# Single edits to a minibinder against an IalB protein

The target was the invasion associated locus B (IalB) protein from Pleomorphomonadaceae.

Target sequence: MNGRTLATALILLVGAATTATAQTPTLLEQQGDWAAYGYTAGGGKVCYIISQPKASEPKGVNRDPIYMFVTNRPKEGVNHEISVITGYPYKEGSKTTIKIGSDTFVLFTKEDGAWVENAAEEARMITSMRAGADMVVSGTSRRGTVTTDTYSLKGVTAALKRIDTECR

Starting binder sequence: MNFLEGEKIFEEKKDGVVLYIYQRGAAFGVAVWDKSDKKAKKARIKYFAAPLITEEKLLEKAYDYFEEIKEELEKEKNQ

Computed backbone of the complex, before any changes:
């Protein structure tokens, strides 16, 4: 007696509500302590440079990864947009202070991110970054802890040149 | 500033809460808000560095954050 098993072809429901396109950035080059990346989104190029702090205070705290970026999105008219991911949620209403030599810059905060408020201050900060050796970023956590992150500016000028060439 | 401005990657509405993932330049944003907040004025956001996270890990971290914020929203309603 032949046993028959009806094999039902199961269509794998691969998260039909979750299909999305994420663009993987391409490393363009590493310049000192700054890496330049690029990708294409919405038919336009996006480029940025990224670095992490060389030193962070206080030590021994549980903190998510910390980064600074400078981004060009020429199709959207964005040039040299500075942003910080600080690795914790900022105290609501607090500001981030950035010191480069004798220059001081103030960034507004939202959640774990910080930005320069206007294009004139961004341009002044970019000029200061090109001229400086180090950059010190200070912020205040939701719990009231003050953090200080020190970035190297080695290679920042060359990395900026790469993204200014690639995303113009 | 519109903090949710960027290229949409993923959106899901579950248990009265919205999960929204987008890319803006160097960062992915993961935004979570109560569905009744139609304009997402009180969205909670967590940022991730795009070159340093895979799509699979990003989605994992996004659902972790969704559950965290959902729990906070539930506590607010229950006093």
């Amino acid at each position: 007696m032949n046993g028959r098993t009806l094999a039902t072809a199961l269509i794998l429901l691969v998260g039909a509500a979750t299909t999305a396109t994420a663009q993987t950035p391409t490393l363009l080059e590493q310049q000192g302590d700054w890496a330049a990346y690029g990708y294409t989104a919405g038919g336009g190029k996006v480029c940025y440079i990224i670095s992490q702090p060389k030193a962070s205070e206080p030590k021994g705290v549980n903190r998510d990864p910390i980064y600074m970026f400078v981004t060009n999105r020429p199709k959207e008219g964005v040039n040299h947009e500075i942003s910080v991911i600080t690795g914790y949620p900022y105290k609501e209403g607090s500001k981030t202070t950035i010191k480069i030599g004798s220059d001081t810059f103030v960034l507004f905060t939202k959640e774990d991110g910080a930005w320069v408020e206007n294009a004139a201050e961004e341009a002044r900060m970019i000029t200061s970054m090109r001229a400086g050796a180090d950059m010190v970023v200070s912020g205040t956590s939701r719990r009231g802890t003050v953090t200080t992150d020190t970035y190297s500016l080695k290679g920042v000028t060359a990395a900026l040149k790469r993204i200014d060439t690639e995303c113009r | 500033m519109n903090f949710l401005e960027g290229e949409k990657i993923f959106e899901e509405k579950k248990d009265g809460v919205v999960l929204y993932i987008y890319q803006r330049g160097a960062a992915f944003g993961v935004a979570v808000w109560d569905k009744s907040d139609k304009k997402a004025k009180k969205a909670r956001i967590k940022y991730f560095a795009a070159p340093l996270i895979t799509e699979e890990k990003l989605l994992e971290k996004a659902y972790d954050y969704f559950e965290e914020i959902k729990e906070e929203l539930e506590k607010e309603k229950n006093q």

All structures here were modeled rather than measured, and every effect on binding is a prediction drawn from them.

## The amino-terminal loop and first strand

For F10N, the predicted change in binding was negligible. Phe10, in the binder's first strand, had rested against target Thr18, whereas the smaller, polar Asn10 made no stable contact with the target. The Thr18 contact therefore appeared to contribute little. The starting design remained the running best.

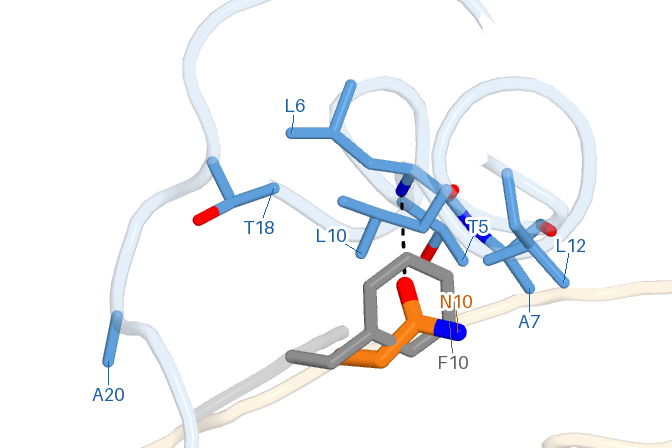
The F10N site near target Thr18 and Ala20, with the old side chain in gray, the new one in orange and target residues in blue. Each close-up shows one of several predicted models, with close polar atoms joined by dashes; the text goes by what most predictions agree on, which may be fewer bonds.

Against the target, F3E made for a worse predicted binder and was not kept. Phe3, in the binder's amino-terminal loop, had lain against target Phe108, Lys110 and Trp115, a surface of aromatic rings and a lysine's hydrocarbon stem. Glu3 touched only Lys110, and binder Glu7 also lost contact with target Ala41. Although a carboxylate might seem suited to a neighboring lysine, no salt bridge formed to offset the lost aromatic packing.

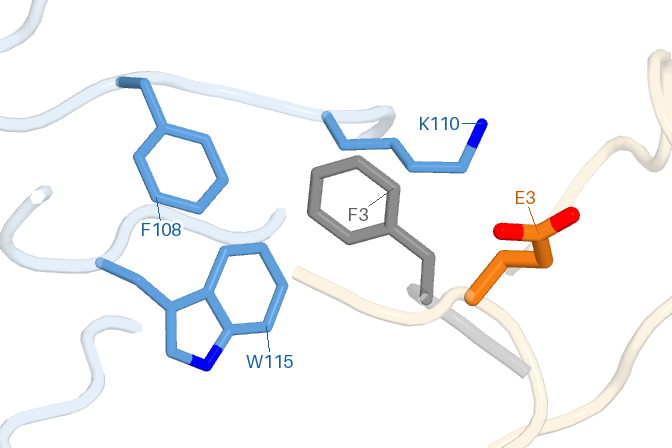
The F3E site with target Phe108, Lys110 and Trp115.

According to the prediction, I9F left the binder about as good at holding the target as before. Ile9, in the first strand, had contacted target Ala22. Phe9 kept that contact, reached target Ala20 and formed a main-chain hydrogen bond with it. These additions brought no clear benefit, perhaps because small alanines in a loop offer a ring little shelter from water. Ile9 was retained.

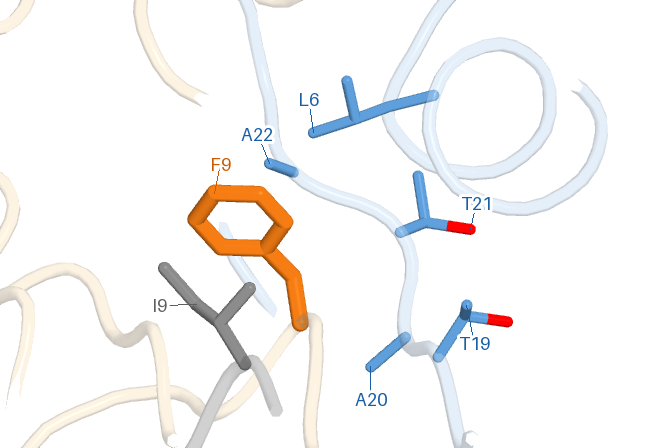
The I9F site with target Ala20, Thr21 and Ala22.

The F3I mutant was modeled as a worse binder than the running best and was set aside. Ile3 stayed in contact with target Lys110 but reached neither Phe108 nor Trp115. Since isoleucine is strongly hydrophobic, the result suggested that hydrophobicity alone was insufficient here, and that the reach and flat face of phenylalanine mattered.

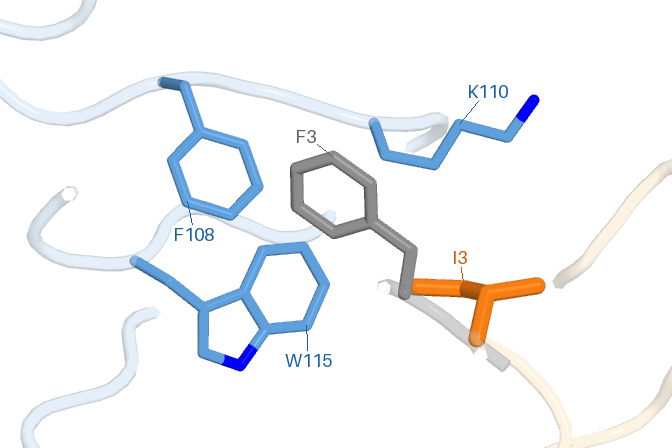
The F3I site with target Phe108, Lys110 and Trp115.

Relative to the running best, F3L was expected to weaken binding. Leucine, which branches farther from the backbone than isoleucine, preserved the contacts with target Lys110 and Trp115, but it missed Phe108. Partial coverage of the patch apparently could not substitute for the ring, and Phe3 stayed.

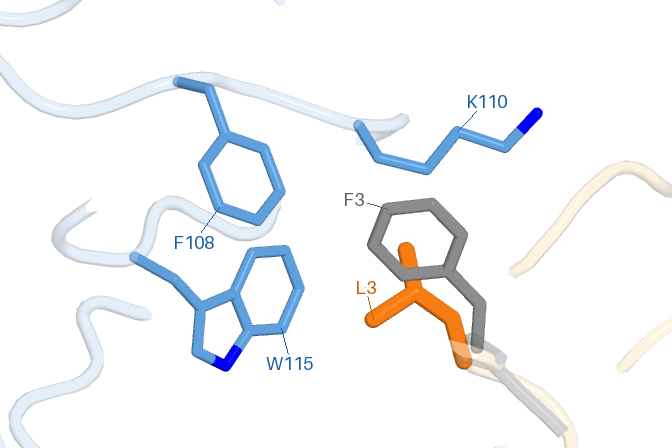
The F3L site with target Phe108, Lys110 and Trp115.

For F3K, the predicted change was a large decrease in binding. Lys3 lost target Phe108 and Trp115 and placed its positive charge close to that of target Lys110, which it still touched. The binder shifted on the target, and binder Met1 came away from Phe108. Repulsion added to the loss of the ring plausibly explained why this mutant suffered more than the glutamate or aliphatic ones. It was discarded.

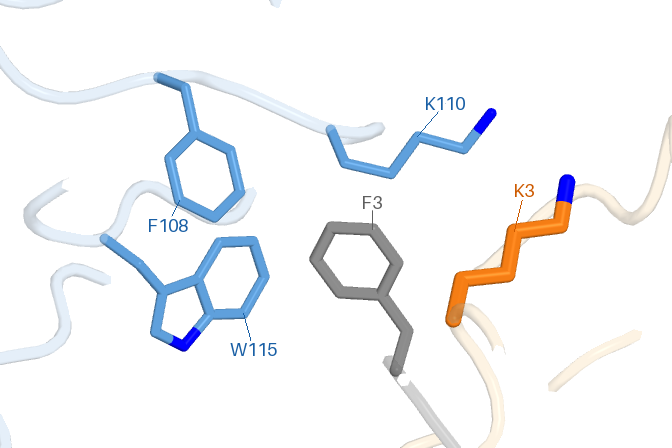
The F3K site with target Phe108, Lys110 and Trp115.

## The turn at position 26 and the first strand

Against the target, A26R made for a far worse predicted binder and was rejected. Ala26, in the turn between the binder's second and third strands, had sat against Tyr48 and Phe69 on the target's sheet. The mutant could not be placed on the target with confidence, so no contacts could be assigned to Arg26. A long, positively charged side chain may have been hard to accommodate there, although the model could not establish this.

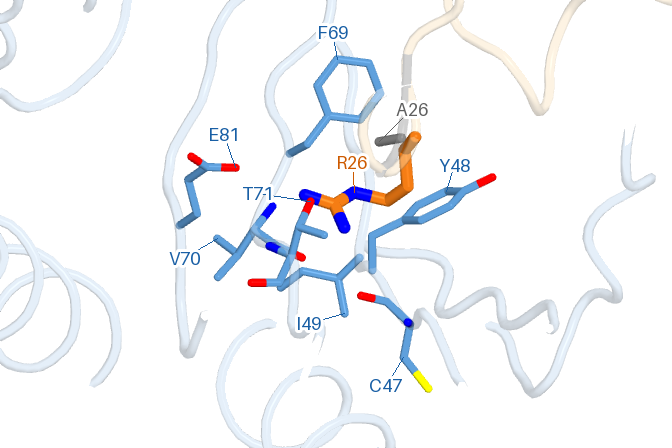
The A26R mutant overlaid on the earlier design's pose, with target Tyr48, Phe69, Thr71 and Glu81.

According to the prediction, E11R made the binder better at holding the target, and this mutant became the running best. Glu11, in the first strand, had only grazed target Ala17, and Arg11 was similarly marginal against target Thr18. The edit reversed a charge at the rim of the interface, but these faint contacts did not explain the improvement.

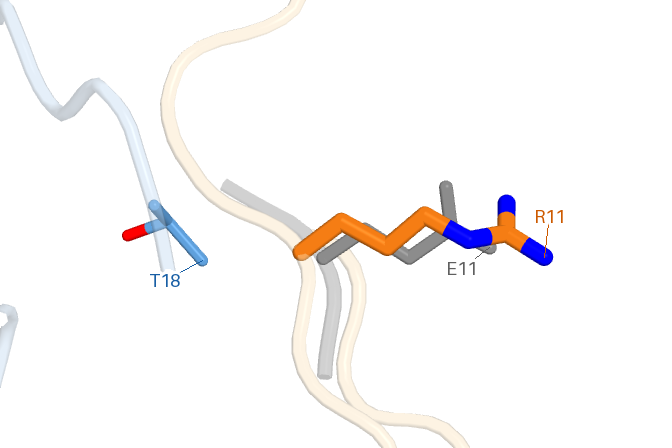
The E11R site with target Thr18.

## The fourth strand and the segments after it

The R44F mutant, built on the design carrying E11R, was modeled as a far worse binder than the running best. Arg44, in the binder's fourth strand, had formed a salt bridge with target Glu111 while lying near the like charge of target Arg142. Phe44 merely brushed Glu111. Elsewhere, binder Gln23 regained a hydrogen bond to target Tyr39, and binder Ile9 lost a main-chain hydrogen bond to target Ala20 that had appeared in the running best. The salt bridge seemed to be worth more than any relief from repulsion, and Arg44 was kept.

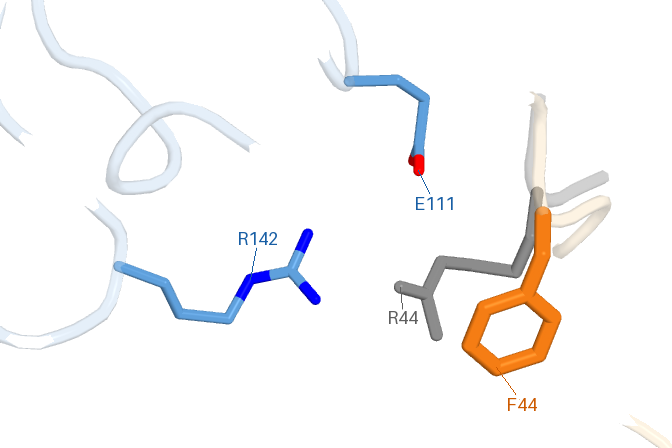
The R44F site with target Glu111 and Arg142.

Relative to the running best, L52F was expected to strengthen binding greatly, and it was carried forward with E11R. Leu52, in the loop after the fourth strand, had contacted only target Tyr67. Phe52 spanned both Tyr67 and target Ile50, and the adjacent binder Pro51 gained contact with target Pro25. The larger ring probably covered this nonpolar part of the sheet more fully. Binder Gln23 again bonded to Tyr39 and Ile9 lost its bond to Ala20, but both changes had also accompanied R44F and were unlikely to account for the gain.

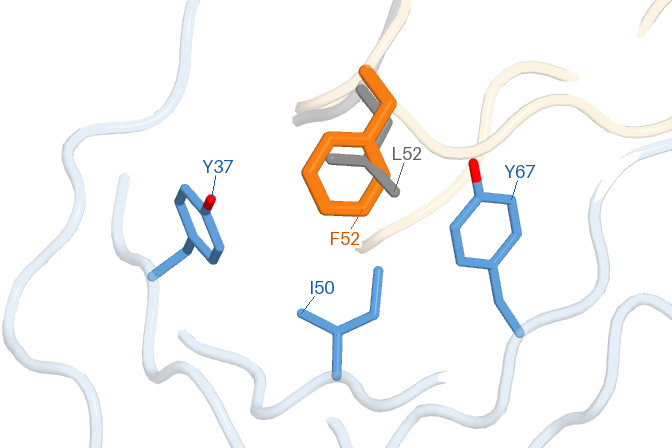
The L52F site with target Tyr37, Ile50 and Tyr67.

For R44Y, the predicted change was a decrease in binding, and the edit was not adopted. Like phenylalanine, Tyr44 gave up the salt bridge and made only glancing contact with target Glu111. Its hydroxyl formed no replacement hydrogen bond to the target. The penalty was milder than for R44F, though the two were tested in different backgrounds, and both pointed to the value of a positive charge opposite Glu111.

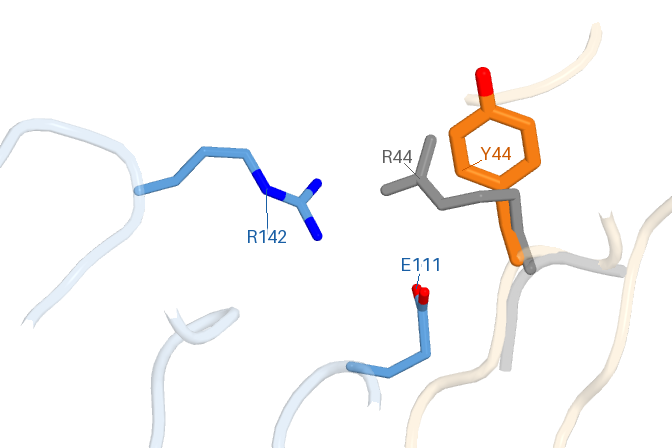
The R44Y site with target Glu111 and Arg142.

Against the target, Y63W made for an essentially unchanged predicted binder. Position 63 lay in the binder's helix, where neither tyrosine nor tryptophan engaged the target consistently. The larger ring thus had no apparent partner, and Tyr63 was retained.

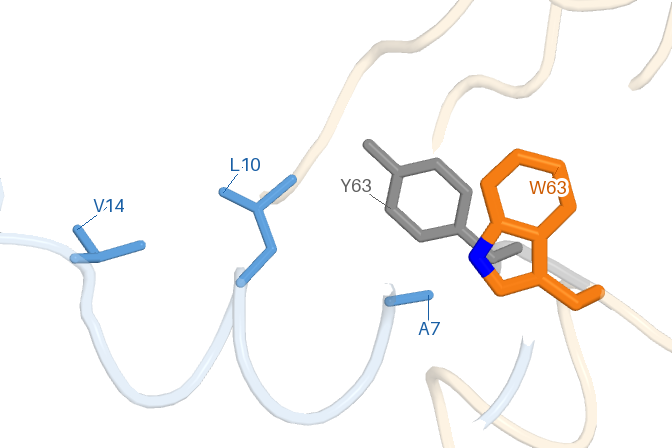
The Y63W site with target Ala7, Leu10 and Val14.

According to the prediction, A49E made the binder much worse at holding the target, and it was dropped. Ala49, in the fourth strand, had fitted against target Tyr67 and Phe69. Glu49 kept those contacts and reached target Ile50, while binder Ala50 came to touch target Pro25. However, binder Gln23 lost its hydrogen bond to target Tyr39, and the backbone of binder Ile45 lost its bond to target Glu111. The likely cost was pressing a larger, charged group into nonpolar surroundings with no countercharge, which the added packing could not repay.

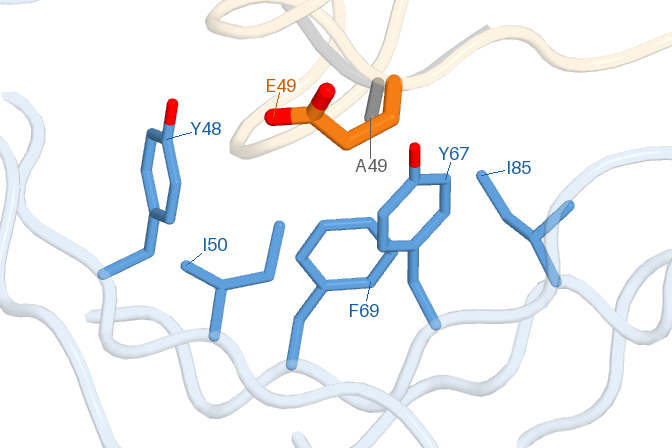
The A49E site with target Ile50, Tyr67 and Phe69.

## The aromatic contacts and the turn

The F3L mutant, now made in the E11R/L52F background, was again modeled as a worse binder than the running best. As before, Leu3 contacted target Lys110 and Trp115 but not Phe108. Binder Glu7 also lost a hydrogen bond to the backbone of target Gly42. The preference for Phe3 thus persisted despite the added packing at position 52, and the edit was not kept.

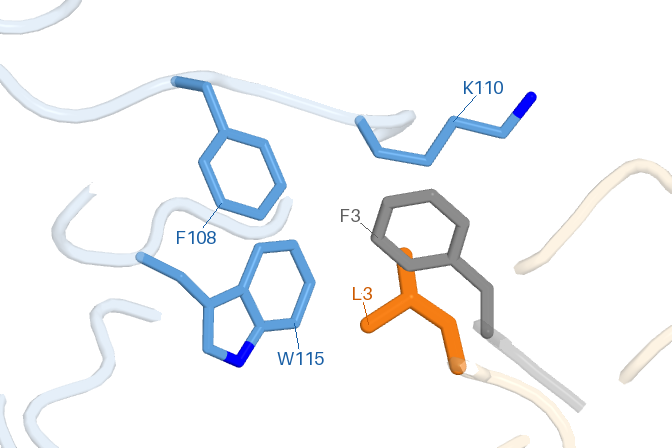
The F3L site in the E11R/L52F background, with target Phe108, Lys110 and Trp115.

Relative to the running best, F52E was expected to weaken binding. Glu52 still touched target Tyr67 but no longer reached Ile50, and binder Pro51 exchanged its contact with target Pro25 for one with Ile50. The contacts gained with L52F were thereby undone, supporting the inference that this position benefited from a broad, nonpolar side chain. Phe52 remained.

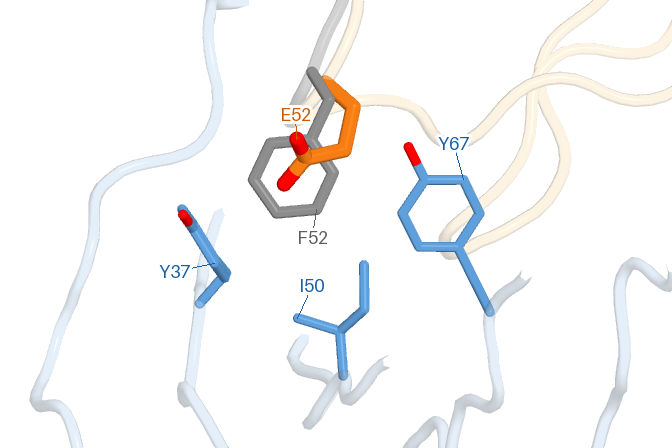
The F52E site with target Tyr37, Ile50 and Tyr67.

For Y47F, the predicted change in binding was negligible. Like Tyr47, Phe47 in the binder's fourth strand lay against target Ile85, Asp112, Gly113 and Trp115 and hydrogen-bonded to Asp112 through its backbone. Binder Gln23 traded its bond to target Tyr39 for one to the backbone of the target's own Gln23. The ring and main chain appeared to do the work at position 47, with the hydroxyl dispensable. The running best kept its tyrosine.

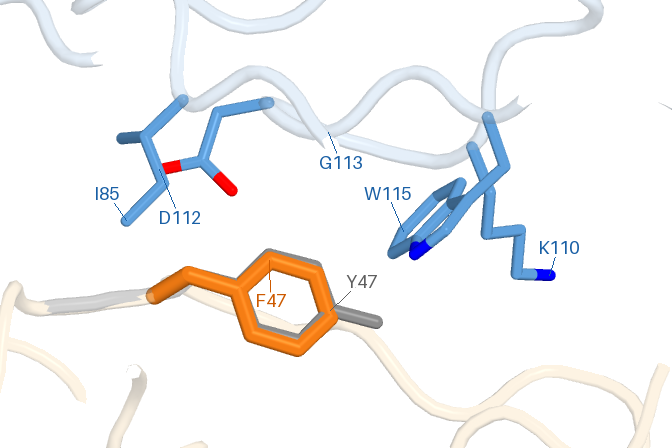
The Y47F site with target Ile85, Asp112, Gly113 and Trp115.

Against the target, A26Q made for a better predicted binder and became the running best. Gln26 preserved the contacts that Ala26 had made with target Tyr48 and Phe69, extended to target Thr71, and hydrogen-bonded to both Thr71 and target Ser83. The site therefore had room for more than a methyl group. A neutral amide of moderate length seemed to suit these hydroxyls, whereas arginine, tried in the starting design, may have been too long or unsuitably charged.

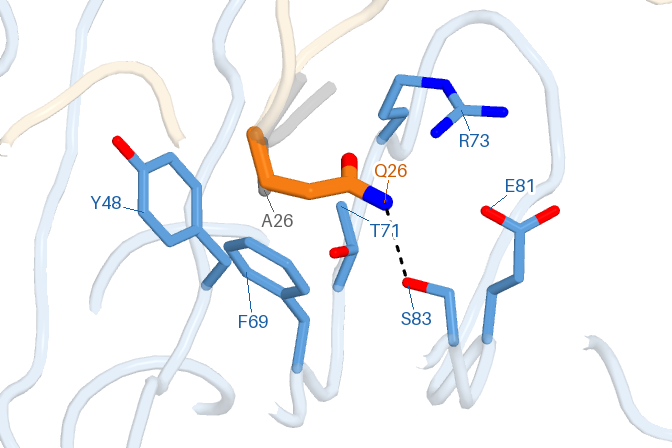
The A26Q site with target Tyr48, Phe69, Thr71 and Ser83.

## The resulting interface

The best design overall carried E11R/A26Q/L52F. It was predicted to bind far better than the starting design, and its interface was modeled with confidence.

Final binder sequence: MNFLEGEKIFREKKDGVVLYIYQRGQAFGVAVWDKSDKKAKKARIKYFAAPFITEEKLLEKAYDYFEEIKEELEKEKNQ

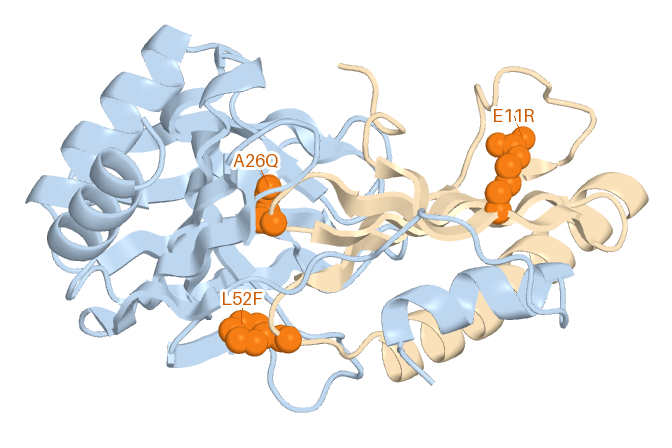
The final complex, with the target in pale blue, the binder in pale orange and side chains that differ from the start as orange spheres.

The predictions favored aromatic rings over the target's nonpolar patches. Binder Phe3 covered target Phe108, Lys110 and Trp115, and binder Phe52 covered target Ile50 and Tyr67. Between these patches, either tyrosine or phenylalanine served at binder position 47, against target Ile85 and Trp115. Binder position 49, facing target Tyr67 and Phe69, favored small, nonpolar alanine over glutamate.

Polar side chains were favored where they met a matching partner: binder Gln26 with target Thr71 and Ser83, and binder Arg44 with target Glu111. Binder Lys46 also formed a salt bridge with target Asp64, but its importance was not tested. Arginine was preferred to glutamate at binder position 11 for reasons the contacts left open, while the edits at positions 9, 10 and 63 made little difference.

The predictions argued against aliphatic or charged residues at binder position 3, especially lysine beside target Lys110. They also disfavored arginine at position 26, aromatic replacements for Arg44, and glutamate against the nonpolar sheet at positions 49 and 52.